# Designing a minibinder for a Methanocella protein

The target is a pyridoxamine 5'-phosphate oxidase family protein from Methanocella.

Target sequence: MMPGTRFLPELNTEEMHRLLDDVRVGRLGLNDEPQPYIVPTDFGFKDGLIYIHSPAEGKKTALARKDPHVCFEVDRYNDDVTEYQSIIIRGDIEEVLDVAEKREAMRLMAKKAVRSGGWKAHANGGTGMGSITVFKIHIKEMTGIKSPNGGHP

Starting binder sequence: GEDDISREEIDEYISHANVKANPWLAVGVLLTYLSQKSRILLEDPDSEEARRVRREIYDIAREIARRLGVSLEEVREMARQFL

Co-folded model of the target and the binder:
């Protein structure tokens, strides 16, 4: 039952970009018939593109190469979940082959990790020492919602 | 610049379990510092400031290697994939 039900306010573009800049970890959704596959990942956001990294071998990389249709989710919330923001992105994922673009993506994600207090939080445990793959997501649709009173935790 | 990460922020980041948790982001930190200092290294490579920067890059890479339990050359090889 939803007594006093209200539609949640939407994030505007500036608010969505700020959330993408501030939050370190998102969730990548990949097609994996018959069930979708969702994996948390570090990401960077620049020039309207989402950048992620992934081991050169593994399920995330294999699925991304097989079917480029993805979703990406980012959120933040306070401890009792009374202040929150979330974004859902639909888009197409593409492997980054240009060395300079790969380097910039890694620097973007690294700077975010340093600034967001990465020493207190683990991201992507189990990332190996082998080779690395970088992907970018071309955003086709981005929508966001927030809690009724401004939403910023 | 104001957007640069400081050596102190780097030292704080690499002094914890972060390096083992994500070795590639640790290499990304090294690449970021190198990029921030690239003008000093390229425009006046024999300057005292350039020598200091090279020592800093070496020290950061060496600490990453220590934390990962790998050789310095292995860290350099990881970084080379982005150069």
């Amino acid at each position: 039952m939803m007594p006093g039900t209200r539609f949640l306010p939407e994030l505007n573009t500036e608010e969505m970009h700020r959330l993408l800049d501030d939050v370190r970890v998102g969730r990548l959704g990949l097609n994996d018939e018959p069930q979708p596959y969702i994996v948390p990942t570090d990401f960077g956001f620049k020039d309207g593109l989402i950048y992620i990294h992934s081991p050169a071998e593994g399920k995330k990389t294999a699925l991304a190469r097989k079917d480029p249709h993805v979703c990406f989710e980012v959120d933040r919330y306070n401890d009792d979940v009374t202040e929150y923001q979330s974004i859902i992105i639909r888009g197409d994922i593409e492997e980054v082959l240009d060395v300079a673009e790969k380097r910039e993506a890694m620097r973007l994600m690294a700077k975010k990790a340093v600034r967001s207090g990465g020493w207190k939080a683990h991201a992507n445990g189990g990332t190996g020492m082998g080779s690395i793959t970088v992907f970018k997501i071309h955003i086709k649709e981005m929508t966001g919602i927030k809690s009724p009173n401004g939403g910023h935790p | 610049g104001e957007d640069d990460i400081s050596r102190e922020e780097i030292d704080e980041y690499i002094s914890h379990a972060n390096v083992k948790a994500n070795p590639w982001l640790a290499v990304g930190v090294l690449l970021t510092y190198l990029s921030q200092k690239s003008r000093i290294l390229l425009e006046d490579p024999d300057s005292e400031e350039a020598r200091r920067v090279r020592r800093e890059i070496y020290d950061i890479a060496r600490e990453i290697a220590r934390r990962l339990g790998v050789s310095l050359e292995e860290v350099r090889e990881m970084a080379r994939q982005f150069l």

All structures and binding effects here are computed, and would need confirming by experiment.

## Mutant 1

Is predicted binding enhanced by substituting Trp24 to Val and Gly28 to Ser in the starting binder, the first template?

No, it is diminished. Trp24 hydrogen-bonds to the target's backbone at Gly128 and Gly130 and lies against its Gly130, Ser131 and Ile132. Valine, smaller and lacking a side-chain donor, keeps only the Ile132 contact. Ser28 gains contact with target Met106, apparently too little to compensate.

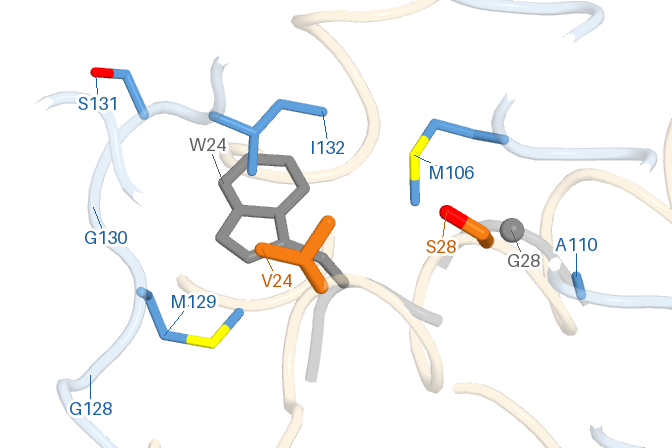
Trp24 to Val and Gly28 to Ser near target Met106 and Ile132, with old side chains gray, new ones orange and target residues blue. Each close-up shows one of several predicted models, with close polar atoms joined by dashes; the text counts only contacts that most of the models share.

## Mutant 2

True or false: would Leu83 to Tyr outperform the template in binding the target?

True, it is predicted to, and it becomes the template. Leucine at the binder's C-terminus only grazes target Val99 and Arg103, whereas tyrosine rests against Arg103. Aromatic rings pair well with arginine's flat, charged end, which may explain the gain.

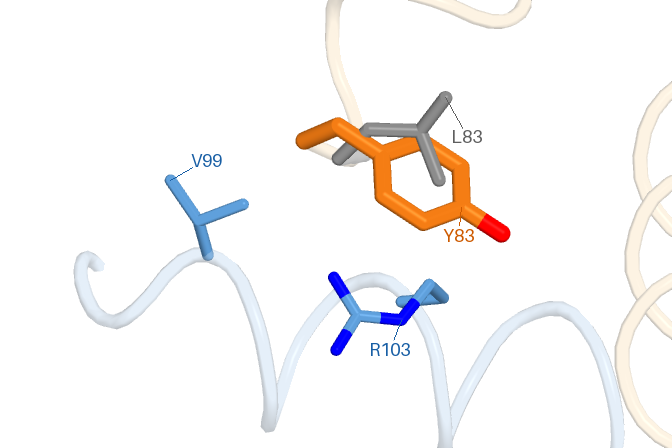
Leu83 to Tyr beside target Val99 and Arg103.

## Mutant 3

What do Glu9 to Phe and Trp24 to Tyr do to the interaction?

They greatly loosen the modelled interaction, leaving no reliable binding arrangement. Phenylalanine cannot reproduce Glu9's salt bridge to target Arg115, and tyrosine may fit poorly where Trp24 meets target Gly128, Ser131 and Ile132. Either substitution could be responsible.

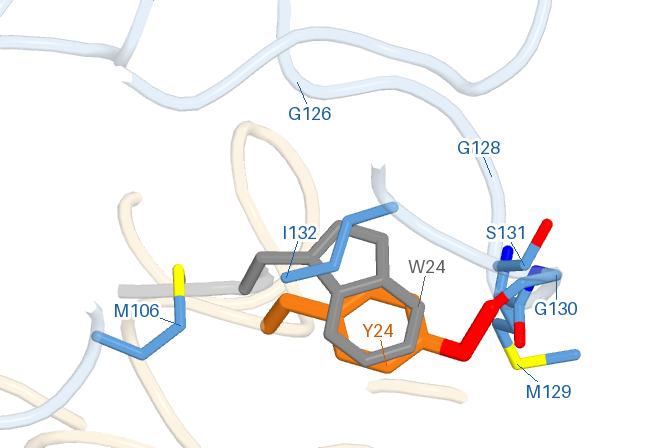
Trp24 to Tyr near target Gly128, Ser131 and Ile132.

## Mutant 4

What happens to affinity with Asp4 to Glu, Ile5 to Trp, Trp24 to Leu and Thr32 to Glu?

Predicted affinity falls sharply, and the binder cannot be placed with confidence. Leucine lacks Trp24's hydrogen-bond donor, while tryptophan may crowd Ile5's spot against target Lys111 and Val114. With four simultaneous changes, the cause stays uncertain.

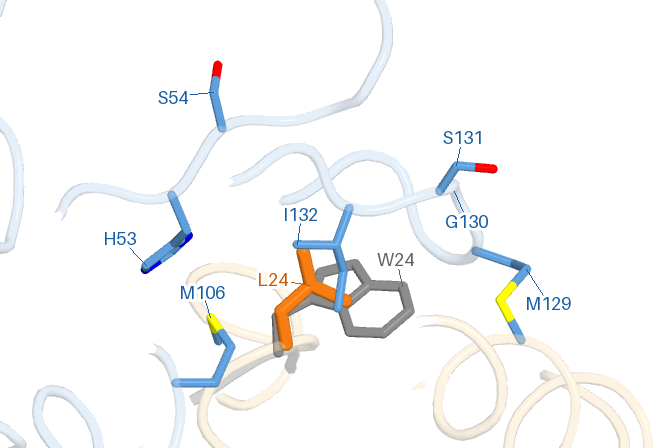
Trp24 to Leu near target Gly130, Ser131 and Ile132.

## Mutant 5

Is binding enhanced by Gly28 to Ala with Phe82 to Trp?

No, predicted binding is diminished. Phe82, on the binder's fourth helix, nestles among target Lys102, Arg103, Met106 and Ile132. Tryptophan retains only the Met106 contact and a backbone hydrogen bond to Arg103, suggesting that the larger ring fits less well. Ala28 also reaches target Met106, but its effect cannot be separated.

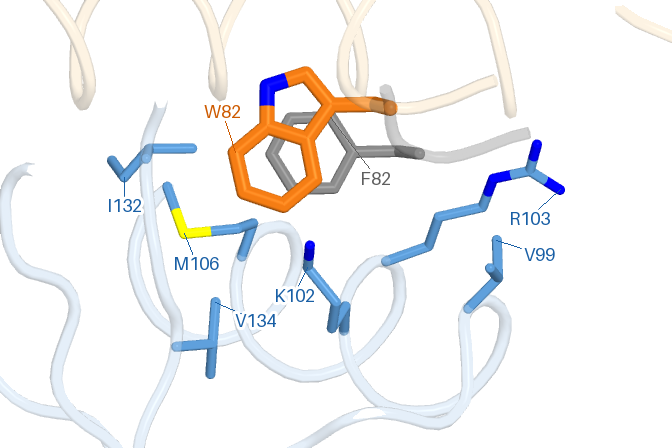
Phe82 to Trp among target Lys102, Arg103, Met106 and Ile132.

## Mutant 6

True or false: would His16 to Leu with Phe82 to Thr outperform the template?

False, it is expected to bind far more weakly, and no dependable complex emerges. Threonine is probably too small to fill Phe82's site, and leucine removes the ring that His16 sets against target Trp119.

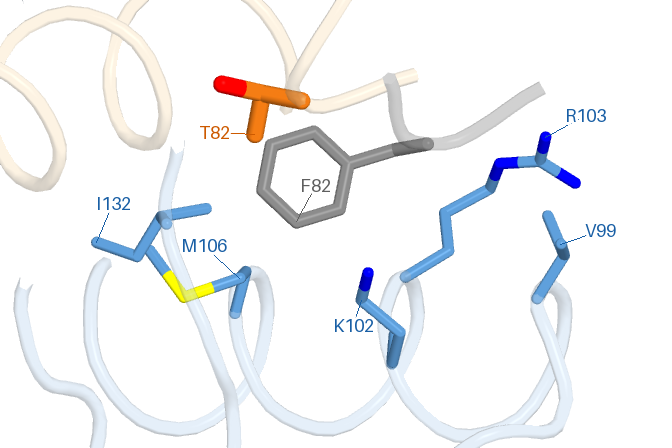
Phe82 to Thr near target Arg103, Met106 and Ile132.

## Mutant 7

How do Asp4 to Ala, Val29 to Glu, Ser35 to Tyr and Phe82 to Tyr affect the interaction?

They loosen it severely in the prediction, leaving the binder's placement uncertain. Possible causes include putting a charge where Val29 meets the target's nonpolar Val114, and a bulky ring where Ser35 hydrogen-bonds to target Arg107.

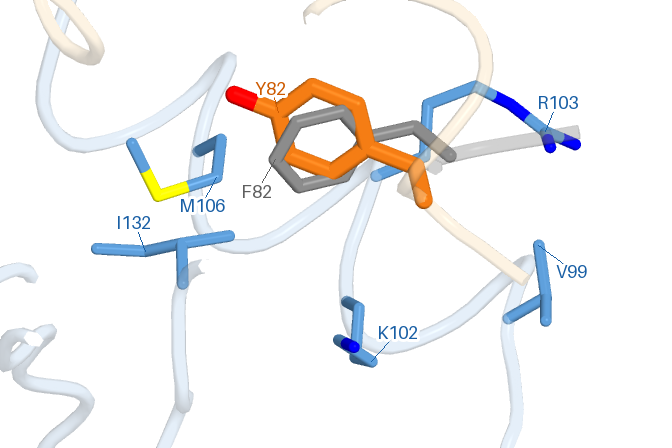
Phe82 to Tyr, overlaid on the earlier design's pose, near target Arg103, Met106 and Ile132.

## Mutant 8

What does Tyr83 to Ile do to affinity?

It lowers predicted affinity. Like the original leucine, isoleucine merely brushes target Val99 and Arg103. Both aliphatic residues trail tyrosine, which suggests that this position benefits from a ring against the arginine more than from hydrophobicity alone.

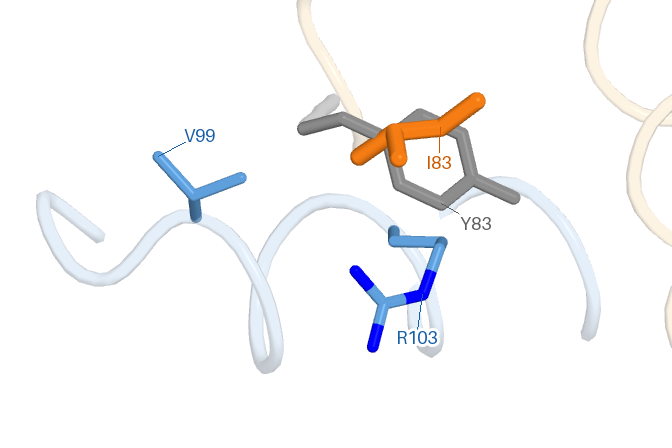
Tyr83 to Ile beside target Val99 and Arg103.

## Mutant 9

Does Leu31 to Lys enhance binding?

No, predicted binding is greatly diminished. Leu31, on the binder's second helix, leans on target Arg107. Lysine finds no stable contact, and nearby binder Ser35 also loses its packing against that arginine. Repulsion from target Arg103 and Arg107 is a likely explanation.

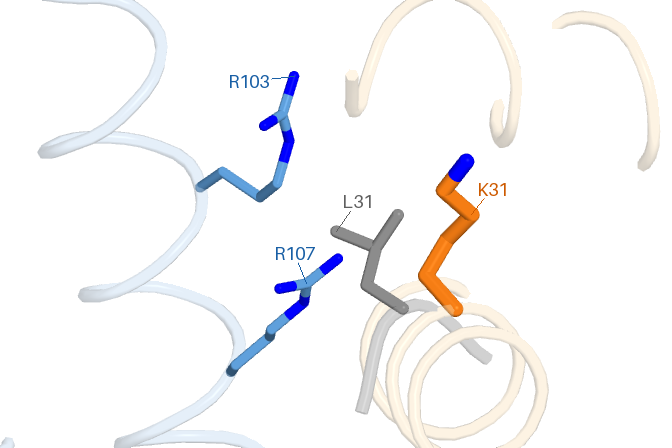
Leu31 to Lys near target Arg103 and Arg107.

## Mutant 10

True or false: would Asn18 to Met with Gln81 to Thr beat the template?

False, computed binding is much weaker, and the binder docks differently. Asn18 touches target Trp119 and Gln81 touches target Ser131, but Met18 has no steady partner and Thr81 only skims target Arg107. These contacts do not reveal which substitution drives the shift.

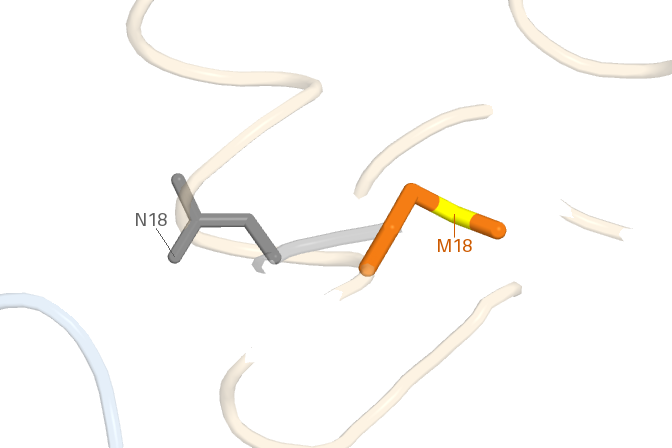
Asn18 to Met, with the old binder overlaid on the new pose and no target residue close enough to draw.

## Mutant 11

What do Val19 to Leu and Ser35 to Asp do to the interaction?

They tighten the predicted interaction, and both join the template. Where Ser35 offers a hydrogen bond to target Arg107, aspartate forms salt bridges with both Arg103 and Arg107. Matching this positive patch plausibly helps, though Leu19 could contribute indirectly: like valine, it makes no lasting target contact.

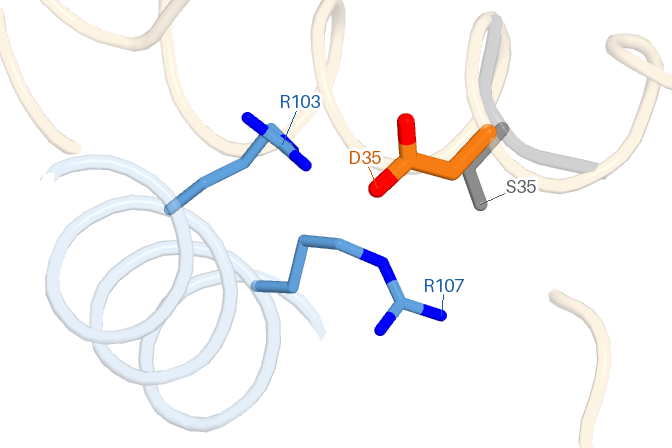
Ser35 to Asp with target Arg103 and Arg107.

## Mutant 12

How does affinity respond to Asp4 to Leu, Ile5 to Leu, Thr32 to Ile and Tyr83 to Leu?

Predicted affinity drops. Binder positions 4 and 5 keep their contacts, and Ile32 sits more closely than threonine against target Arg107, Ala110 and Lys111. However, Leu83 gives up tyrosine's packing against target Arg103, a reversal that may outweigh the added contact.

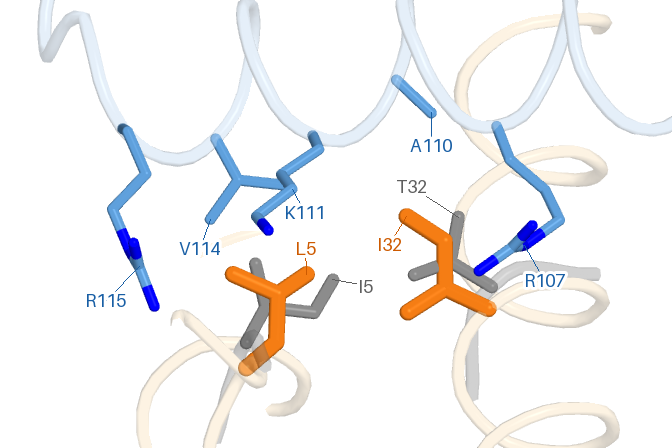
Ile5 to Leu and Thr32 to Ile along target Arg107, Ala110, Lys111, Val114 and Arg115.

## Mutant 13

Is binding enhanced by Phe82 to Tyr alone?

No, it is predicted to diminish. The ring still touches target Lys102, Arg103, Met106 and Ile132, but the backbone hydrogen bond to Arg103 disappears. The added hydroxyl may nudge the residue out of position in a snug site.

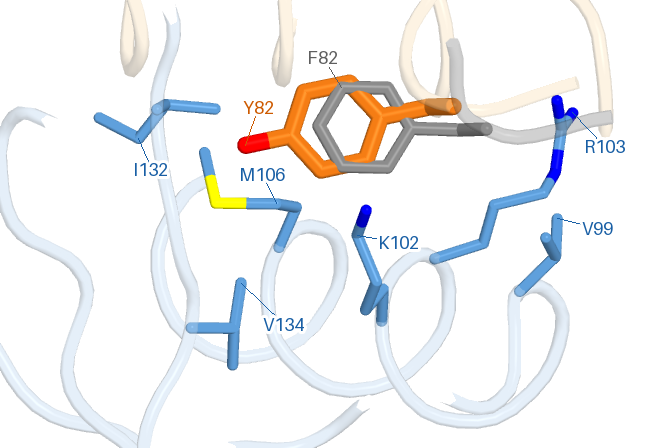
Phe82 to Tyr among target Lys102, Arg103, Met106 and Ile132.

## Mutant 14

True or false: would Ser15 to Arg with Asn22 to Asp outperform the template?

True, modelled binding improves, and both are carried forward. Asn22, in a binder loop, hydrogen-bonds to target Asp42, His53 and Thr127. Aspartate bonds only to His53 but also presses against it, and a carboxylate may suit that histidine better. Neither Ser15 nor Arg15 contacts the target consistently, although an indirect effect remains possible.

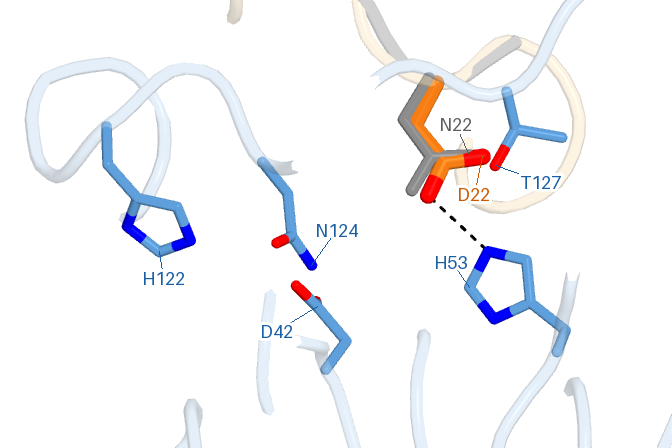
Asn22 to Asp near target Asp42, His53 and Thr127.

## Mutant 15

What do Leu68 to Arg and Val70 to Ala do to the interaction?

Nothing notable: the predicted interaction holds, and the template stays. Both positions touch target Met129 before and after. Arg68 adds a hydrogen bond to the backbone of target Thr127, while binder Pro23 shifts from Met129 to Thr127, so gains and losses may cancel.

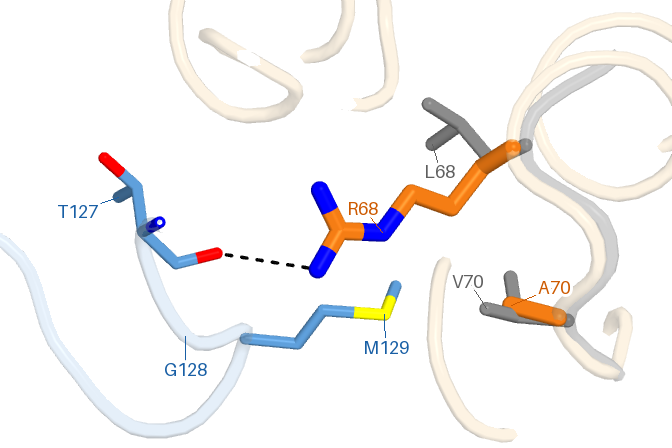
Leu68 to Arg and Val70 to Ala beside target Thr127 and Met129.

## Mutant 16

What do Trp24 to Asn and Asp35 to Val do to affinity?

They lower predicted affinity steeply, with no trustworthy bound structure. Asparagine lacks the broad ring that covers target Ser131 and Ile132, and valine cannot form a salt bridge to target Arg107. Both losses probably matter.

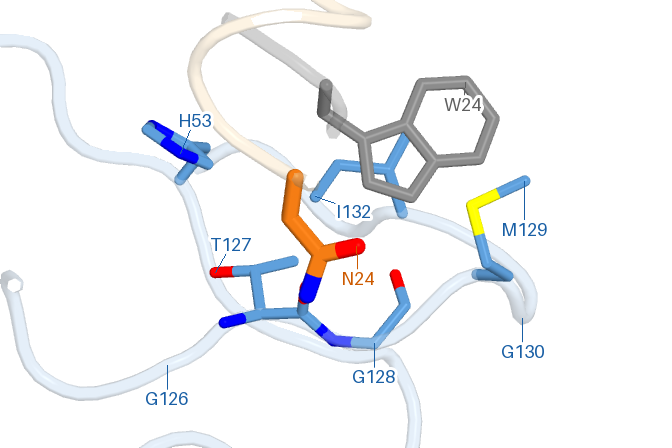
Trp24 to Asn, overlaid on the earlier design's pose, near target Gly128, Gly130 and Ile132.

## Mutant 17

Is binding enhanced by Glu2 to Arg, Arg7 to Lys, Ile14 to Leu and His16 to Asn?

Yes, predicted binding is enhanced, and all four are kept. Of these positions, only 16 steadily touches the target. Asparagine preserves histidine's contact with target Trp119, adds Gly118 and hydrogen-bonds to the backbone of Gly117. That may explain the gain, despite binder Glu9 losing its salt bridge to target Arg115, but the other substitutions could share the credit.

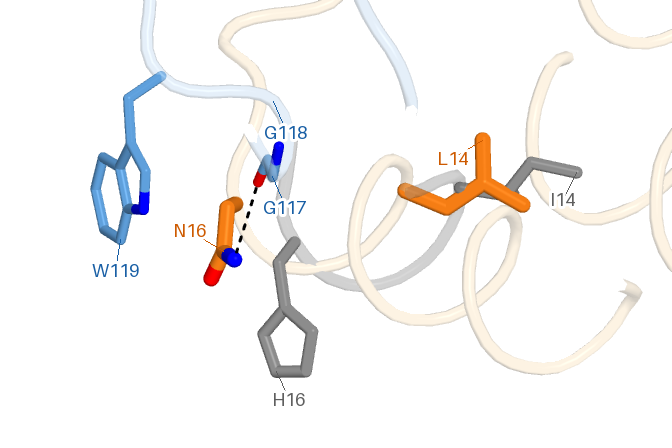
His16 to Asn and Ile14 to Leu, with target Gly117, Gly118 and Trp119.

## Which design is best overall?

Mutant 17 is predicted to bind far better than the starting design, with a confidently modelled interface. It also carries the substitutions of mutants 2, 11 and 14.

Final binder sequence: GRDDISKEEIDEYLRNANLKADPWLAVGVLLTYLDQKSRILLEDPDSEEARRVRREIYDIAREIARRLGVSLEEVREMARQFY

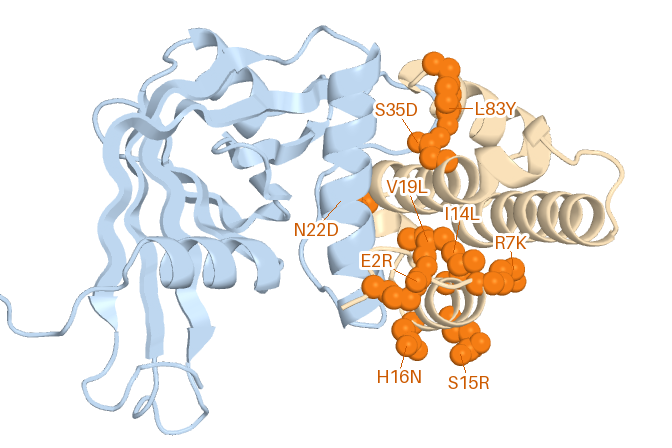
The final complex, with the target pale blue, the binder pale orange and side chains that differ from the start as orange spheres.

## What does this target want from a binder?

The predictions favor three aromatic binder residues: Trp24 against target Ser131 and Ile132, Phe82 beside target Met106 and Ile132, and Tyr83 on target Arg103. Single substitutions support the last two, while Trp24 is only ever replaced alongside other residues. Binder Ile5, Tyr13, Leu25 and Val29 add nonpolar contact along the target helix bearing Ala110 and Val114.

Among polar binder residues, the favored designs have Asp35 facing target Arg103 and Arg107, Asp22 at target His53, and Asn16 against the target's Gly117 backbone, though each arrives with other changes.

The predictions argue against lysine at binder position 31, leucine or isoleucine at 83, smaller residues at 24, and enlarging or shrinking Phe82.